# Refining a minibinder against a Kribbella acetyltransferase

The target is a GNAT superfamily N-acetyltransferase from Kribbella, and the starting design is a helical minibinder of 80 residues. Every structure and outcome here is computed, and no affinity has been measured.

Target sequence: MTTTHDLAPALSCVISDQLGPADRQALLDLFERSSPRTRRERFHHALAVFPESYLDDIVEGRQLALGARDACDPENHGRVFGVASAASMGAGTAEFAVWVDDAWQGHGVGTLLTKALFEALGRAGIRTAIGIAEPGNPAVRRMISKAAQRYSINAHDDVLVISVPLGT

Starting design: RISLSELKELLEKILKKSKNPEELKKDFKKLYEIFREEFGDNNDLEAYIDFKAALISVLRNSDDDDFYYFSFYFFREFRR

Backbone model:
């Protein structure tokens, strides 16, 4: 049984600015609520523990990271039910990933996060966004097609490689 | 050039050999540098994608914390 927030429409969602130190507990709580399947789709393994180095990179600003929050909760450190993050790889390229609370999946949250992330990467001068995804997640193609005008998704060994050219 | 199958075998050997996360990270970093050199200049992204795909394949069924540390430490280091 999910909370009433988990059933709210995506229309009640706002995409945050860069997540910071005050969001650490909200990110830990998001991980704790995430099913093994959701963890596998984000991390390529059903991790038991949130990767501390990734958490630190997000809250200390070493990775670009945006959160999805309930539009009716004006508190800065309220519940986060989705994260989009990206790390620079040099040469105008960044690797991105998107992760949404199980109960909020299927409501367009991933698309909103991904659109906002791509816009922020473009403003930062990134020319290409690369994502690596599990092949058994059919929602990824739908999300990318709604979030980007041009993209490719190609099988590569046991994963999908997503490439999105970003305008300047 | 090291094939993807050979790369997976080497990664598996390193996982079985290492006694701690710092030694594991050093061994994987050495293997990545050897692998990347075979791609030549200006092909760093292709080498990264191939290496990460092989690593994901090997670690997908791992049940220990080394996957957890390695996956995020390793990719963080190579993105810089």
């Amino acid at each position: 049984m999910t909370t009433t927030h988990d059933l709210a429409p995506a229309l009640s969602c706002v995409i945050s600015d860069q997540l910071g130190p005050a969001d650490r507990q909200a990110l830990l709580d998001l991980f704790e609520r995430s099913s093994p399947r959701t963890r596998r789709e984000r991390f390529h393994h059903a991790l038991a523990v949130f990767p501390e180095s990734y958490l630190d990179d997000i809250v200390e600003g070493r990775q670009l990271a945006l959160g999805a929050r309930d539009a009716c909760d004006p508190e800065n450190h309220g519940r986060v039910f989705g994260v989009a993050s990206a790390a620079s790889m040099g040469a105008g390229t960044a690797e991105f990933a998107v992760w949404v609370d199980d109960a909020w999946q299927g409501h367009g949250v991933g698309t909103l996060l991904t659109k906002a992330l791509f816009e922020a990467l473009g403003r930062a001068g990134i020319r290409t966004a690369i994502g690596i995804a599990e092949p058994g997640n059919p929602a990824v193609r739908r999300m990318i097609s709604k979030a980007a005008q041009r993209y490719s998704i190609n099988a590569h060994d046991d994963v999908l490689v997503i490439s999105v050219p970003l305008g300047t | 050039r090291i094939s993807l199958s050979e790369l997976k075998e080497l990664l598996e050997k390193i996982l079985k050999k290492s006694k701690n996360p710092e030694e594991l990270k050093k061994d994987f970093k050495k293997l990545y540098e050897i692998f990347r050199e075979e791609f030549g200049d200006n092909n760093d992204l292709e080498a990264y994608i191939d290496f990460k795909a092989a690593l994901i394949s090997v670690l997908r069924n791992s049940d220990d914390d080394d996957f957890y540390y390695f996956s995020f430490y390793f990719f963080r280091e190579f993105r810089r």

The binder rests mainly on its third and fourth helices. On helix 3, Leu45, Tyr48 and Ile49 cover target strands around Met89, Ile130 and Val161, while Lys52 and Arg60 pair with the target's Glu95, Glu134 and Asp158. On helix 4, Tyr68 and Phe72 lie along the target stretch from Phe43 to Tyr54, and Arg76 and Arg79 form salt bridges with the target's Asp57 and Glu95. Helix 1 reaches the target's Asp157 through Leu4 and Lys8.

Each variant edits the binder and is compared with the baseline, the best design so far.

## 1. Y69L and F70T

Our calculations indicate that Y69L with F70T favors complex formation. Neither original aromatic residue, both on helix 4, holds a steady contact with the target. Leu69 now packs against the target's Pro51, while Thr70 stays out of contact. A compact hydrophobic side chain plausibly suits the proline ring, although the two edits are not tested separately. This variant becomes the baseline.

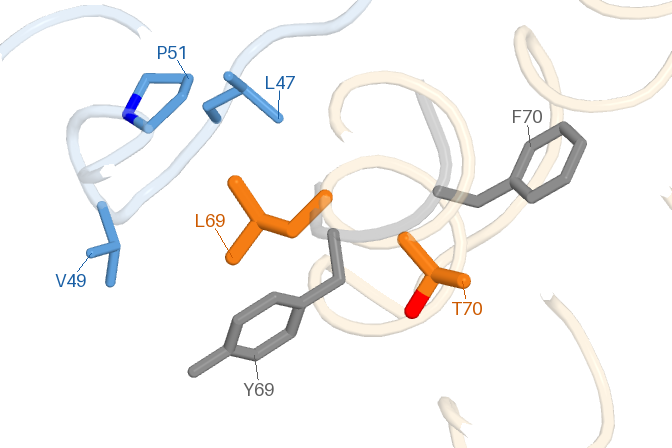
Y69L and F70T near target Leu47, Val49 and Pro51, with old side chains in gray, new ones in orange and target residues in blue. Here and below, any dashes link polar atoms that lie close in one sampled model; the text follows the consensus of the predictions, so the two can differ.

## 2. S57Q and R60K

Our model suggests that S57Q with R60K hinders recognition of the target. On helix 3, Gln57 keeps serine's hydrogen bond to the target's Asp158. Arg60 forms salt bridges with the target's Glu134 and Asp158 and also bonds to the Asp158 backbone, whereas Lys60 retains just the Glu134 bridge and leans on the target's His44. Lysine's single amino group probably cannot replace arginine's broad guanidinium. The baseline stands.

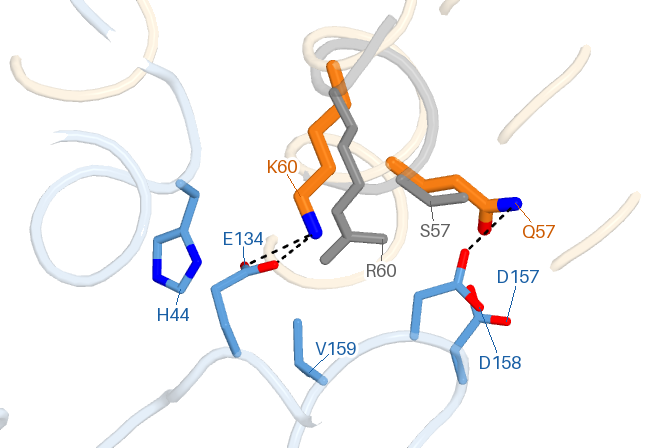
R60K and S57Q beside target His44, Glu134, Asp157, Asp158 and Val159.

## 3. L4E and D64S

Engineered into the baseline, L4E with D64S is predicted to loosen binding. Like the leucine it replaces, Glu4 rests against the target's Asp157, but it brings a matching negative charge. That repulsion may outweigh its new hydrogen bond to the target's His156. Binder loop position 64 has no steady contact before or after. Both edits are dropped.

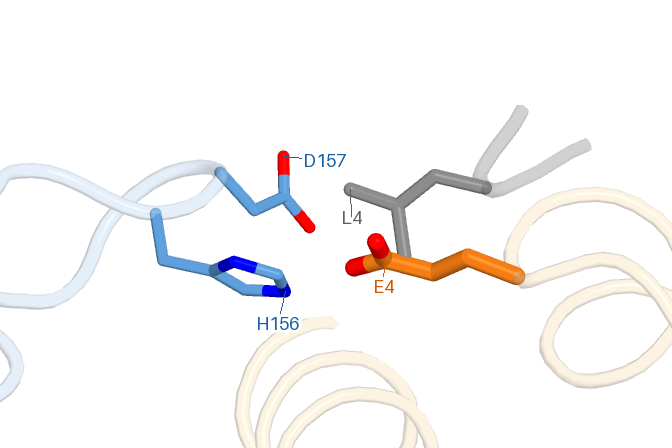
L4E beside target His156 and Asp157.

## 4. L4E, S62Y and D66S

L4E, S62Y and D66S together are calculated to disfavor complex formation. Glu4 again puts a carboxylate beside the target's Asp157, this time without the hydrogen bond. Tyr62 keeps the loop's bond to the target's His45, which uses the binder backbone, and position 66 remains out of contact. Charge repulsion is again the likeliest explanation, and the baseline is retained.

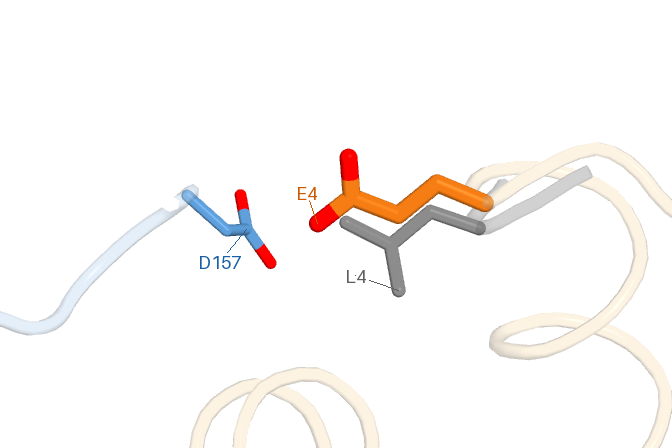
L4E next to target Asp157.

## 5. I56M, D65Q and L69F

The model suggests that I56M, D65Q and L69F greatly hinder recognition. Met56 keeps isoleucine's contact with the target's His44 but loses Val159. At the start of helix 4, Gln65 preserves aspartate's hydrogen bond to the target's Ala48 backbone but no longer packs against Leu47 or Ala48. Phe69 gives up the target's Pro51, echoing the original tyrosine. These packing losses may add up, and none of the edits is kept.

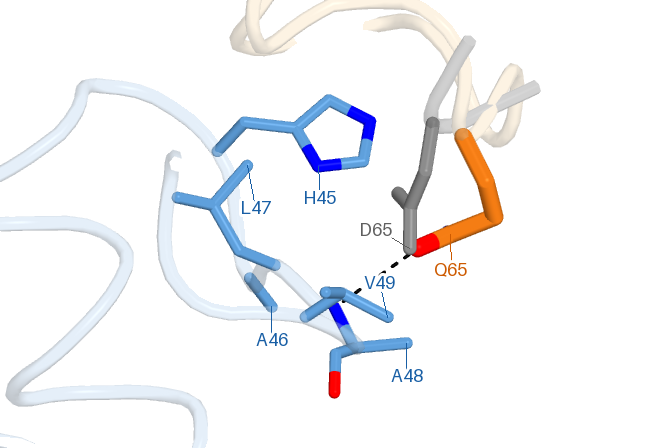
D65Q along the target loop from His45 to Val49.

## 6. A53V and Y68M

Introducing A53V and Y68M is predicted to leave binding about the same. On helix 3, Val53 packs against the target's His156, Asp157 and Val159, which alanine only grazes. Met68 keeps tyrosine's contacts with the target's His44, His45 and Leu47, but loses both the packing and the backbone hydrogen bond at Phe43. Nearby, the binder's Ile49 and Ile56 lose the target's His156 and Val159, respectively, so valine may largely take over contacts from its neighbors. The baseline is unchanged.

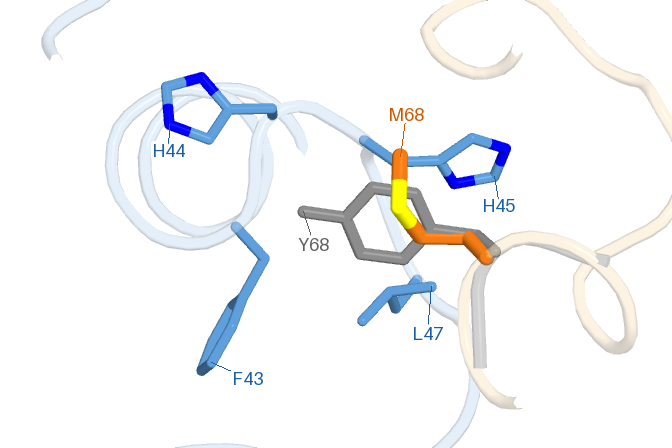
Y68M beside target Phe43, His44, His45 and Leu47.

## 7. K8M, Y68M and F72M

Our calculations indicate that K8M, Y68M and F72M disfavor complex formation. Uncharged Met8 loses lysine's salt bridge to the target's Asp157. Met68 again lets go of the target's Phe43, and Met72 keeps phenylalanine's contacts with Phe43 and Pro51 but not Tyr54. The binder's Leu69 gains the target's Leu47. The lost salt bridge is a plausible cost, though this variant alone cannot separate it from the helix 4 changes. It is set aside.

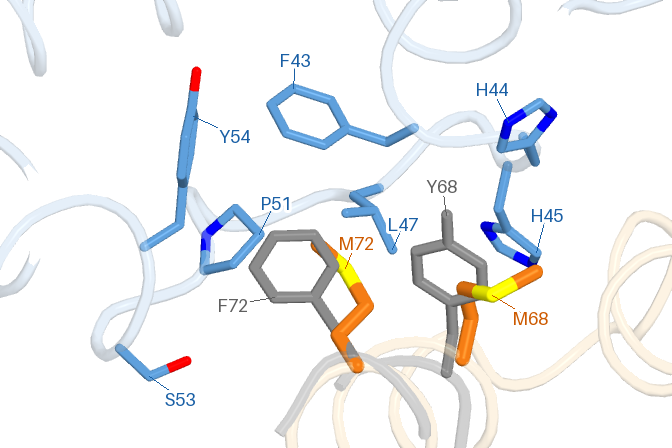
Y68M and F72M near target Phe43, His44, His45, Leu47, Pro51, Ser53 and Tyr54.

## 8. L45W, I49Y and Y68N

In our model, L45W, I49Y and Y68N severely hinder recognition. The variant cannot be placed reliably, so its contacts are unknown. In the baseline, Leu45 covers the target's Met89, Thr93 and Ile130, and Ile49 covers Ile130, His156 and Val161. Two bulky rings may not fit on these strands, while a short, polar asparagine is unlikely to reproduce Tyr68's packing on the target loop. The edits are discarded.

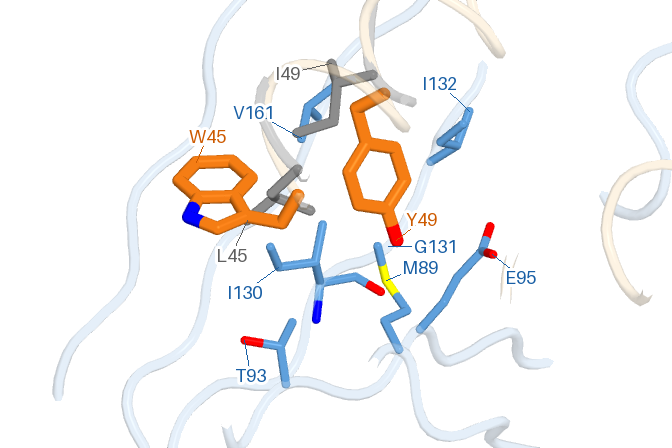
I49Y and L45W near target Met89, Thr93, Glu95, Ile130, Gly131, Ile132 and Val161.

## 9. K8R, I49K and R79Y

Built into the baseline, K8R, I49K and R79Y are expected to loosen binding greatly. Again, no dependable binding arrangement emerges. Arg8 preserves a positive charge, but Lys49 adds one where isoleucine meets a largely hydrophobic patch. Tyr79 cannot form arginine's salt bridge with the target's Glu95. Either of the latter two changes could be costly, and the baseline stays.

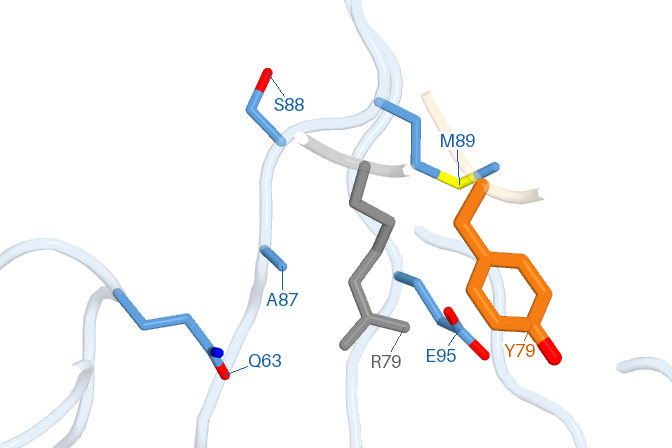
R79Y near target Gln63, Ala87, Ser88, Met89 and Glu95, with the variant laid onto the earlier design's pose.

## 10. I49V, F78M and R79M

The calculations indicate that I49V, F78M and R79M disfavor complex formation. Val49, one carbon smaller than isoleucine, touches the target's His156 but no longer reaches Ile130 or Val161. Met79 lies against the target's Ala87 and Glu95, without arginine's salt bridge or its Met89 contact. Position 78 has no steady contact either way. Reduced packing and lost charge pairing may both contribute, and the variant is not kept.

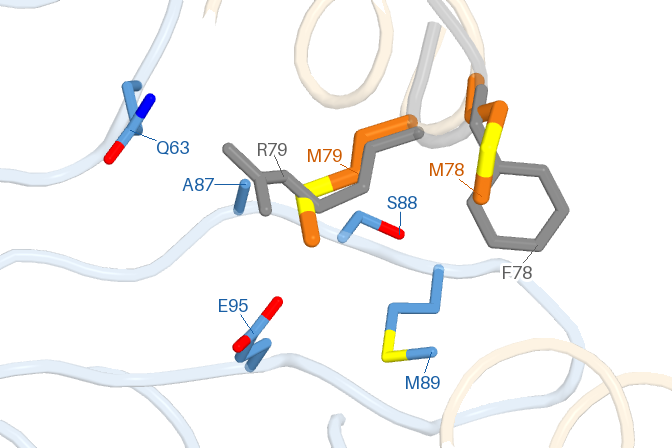
R79M and F78M near target Gln63, Ala87, Ser88, Met89 and Glu95.

## 11. S57Q and D64S

Our model suggests that S57Q with D64S hinders recognition. Gln57 shifts the hydrogen bond from the target's Asp158 to Asp157, while still resting on Asp158. Ser64 just brushes the target's His45, and the binder's Phe72 loses the target's Phe43. Each edit has appeared in an earlier unfavorable variant, but neither is isolated, and these small shifts offer no clear explanation. The baseline holds.

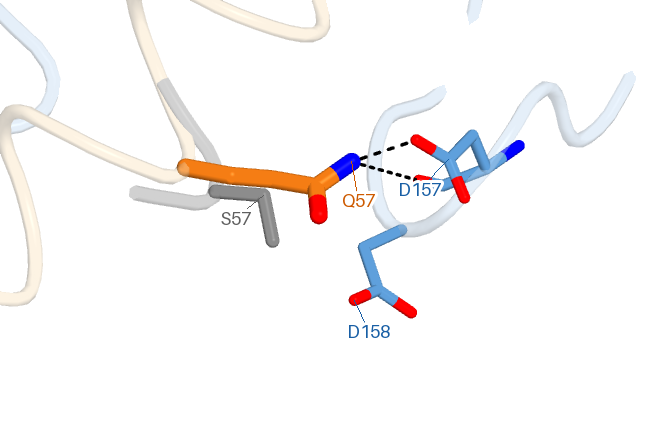
S57Q beside target Asp157 and Asp158.

## 12. L4I, I49H and D65S

Added to the baseline, L4I, I49H and D65S are predicted to loosen binding sharply. Ile4 loses the target's Asp157, and the more polar His49 keeps His156 and Val161 but loses Ile130. Ser65 gives up aspartate's hold on the target's Leu47 and Ala48. The binder's Asp64 and Phe67 pick up contacts on that loop, but its Leu45, Tyr48 and Ser57 each lose one elsewhere. Such scattered changes suggest that the binder sits differently. The edits are dropped.

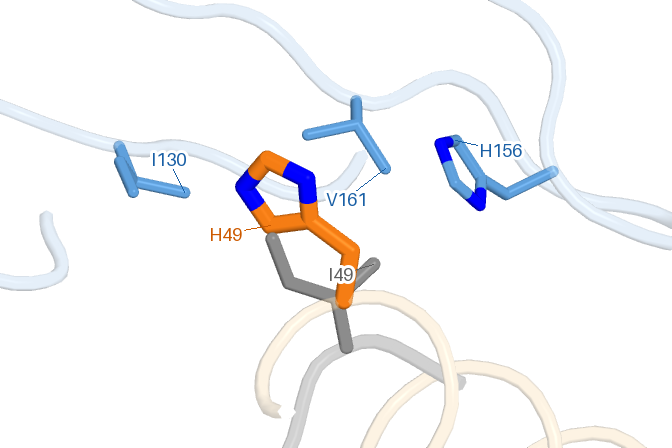
I49H beside target Ile130, His156 and Val161.

## 13. Y68M, F72M and Y73D

Our calculations indicate that Y68M, F72M and Y73D favor complex formation. The methionines behave as in variant 7: Met68 lies on the target's His44, His45 and Leu47, Met72 lies on Phe43 and Pro51, and the binder's Leu69 gains the target's Leu47. Where Tyr73 packs against the target's Ser53, Asp73 forms a hydrogen bond, a natural match of carboxylate and hydroxyl.

Unlike variant 7, this one keeps Lys8 and adds Asp73. Either difference, or both, could explain the opposite outcome, so the methionines cannot be credited alone. All three edits enter the baseline.

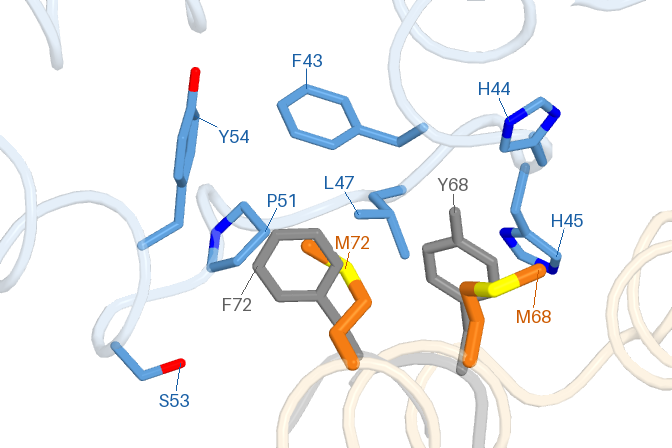
Y68M and F72M alongside target Phe43, His44, His45, Leu47, Pro51, Ser53 and Tyr54.

## 14. F35Y, S57M and F74L

The model suggests that F35Y, S57M and F74L have little effect on recognition. Position 35 on helix 2 and position 74 on helix 4 lack steady contacts before and after. Met57 loses serine's hydrogen bond to the target's Asp158 and only skims Asp157, while the binder's Leu45 loses the target's Ile130. That hydrogen bond therefore appears dispensable here. The baseline remains.

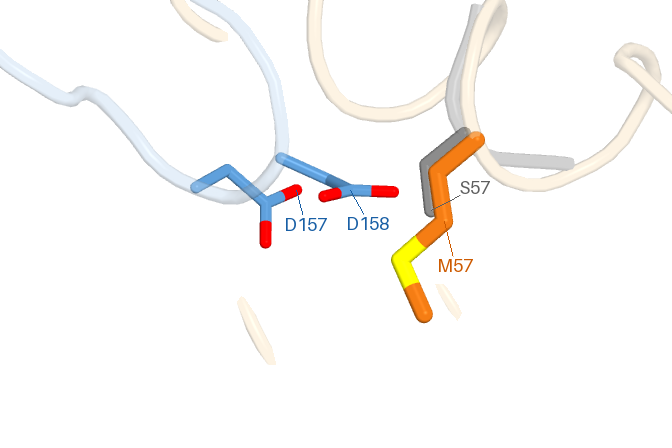
S57M beside target Asp157 and Asp158.

## 15. L45I and L59Q

Engineered into the baseline, L45I with L59Q is predicted to loosen binding. Ile45 keeps the target's Met89 and Thr93 but loses Ile130, which the binder's Ile49 picks up. Position 59 only grazes the target's His45 in either form. Isoleucine branches closer to the backbone than leucine and may fit less well, but variant 14 tolerates the same lost contact, so the contacts do not settle the cause. Neither edit is kept.

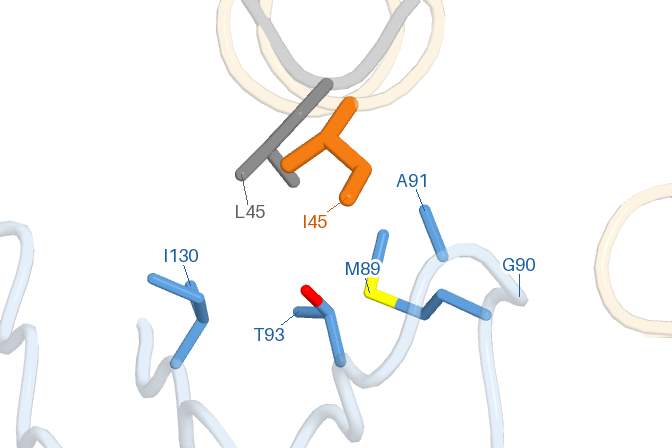
L45I near target Met89, Gly90, Ala91, Thr93 and Ile130.

## 16. L4S and L69I

L4S with L69I is calculated to be roughly neutral toward complex formation. Ser4 replaces leucine's packing on the target's Asp157 with a hydrogen bond, free of glutamate's repulsion. Ile69 makes only glancing contact with the target's Leu47 and Val49, where leucine packs on Leu47 and Pro51. The binder's Ile49 also gains the target's Ile130. Gains and losses may cancel, and the baseline is unchanged.

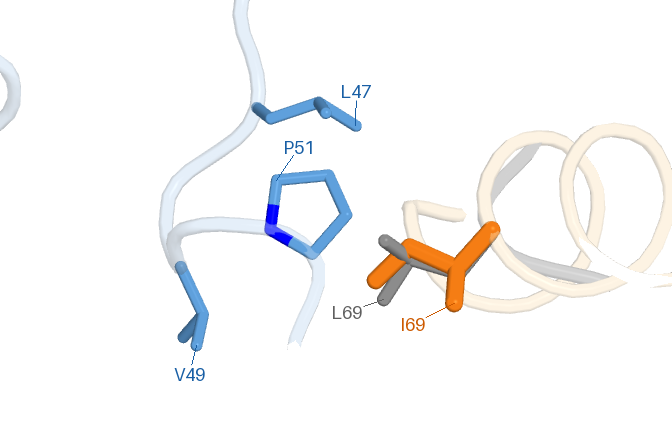
L69I near target Leu47, Val49 and Pro51.

## The resulting design

Variant 13 is the best overall, with a confidently modelled interface and a far better predicted outcome than the start. It carries Y68M, Y69L, F70T, F72M and Y73D, all on helix 4.

Final design: RISLSELKELLEKILKKSKNPEELKKDFKKLYEIFREEFGDNNDLEAYIDFKAALISVLRNSDDDDFMLTSMDFFREFRR

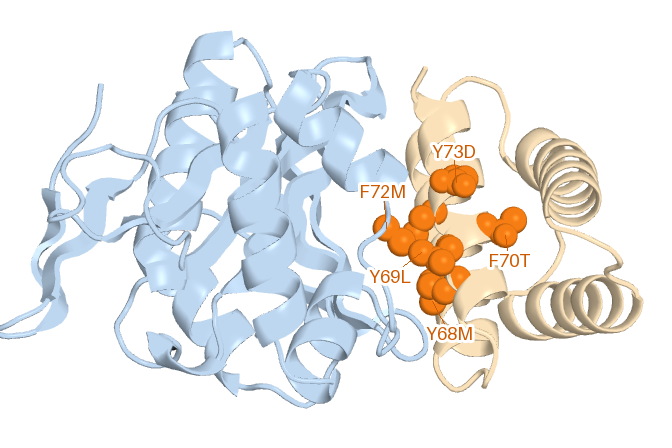
The whole final complex, with the target in pale blue, the binder in pale orange and side chains that differ from the start as orange spheres.

## What this target wants from a binder

Because edits come in groups, preferences at single positions remain inferences. The predictions favor medium-sized aliphatic side chains on the target's strands, with the binder's Leu45 and Ile49 covering the patch around Met89, Ile130 and Val161. Every variant that changes either one fares worse, whether with bulky, charged or closely related residues.

They also favor positive charges facing the target's acids: Lys8 at Asp157, Arg60 at Glu134 and Asp158, and Arg79 at Glu95. The binder's Tyr48, Lys52 and Arg76 add polar contacts but are never varied.

Along the target stretch from Phe43 to Ser53, the favored binder combination is hydrophobic Met68, Leu69 and Met72, flanked by hydrogen bonds from Asp65 and Asp73. The predictions argue against aromatic rings at binder position 69, a negative charge at position 4, glutamine at position 57, and removing the salt bridges to the target's acidic residues.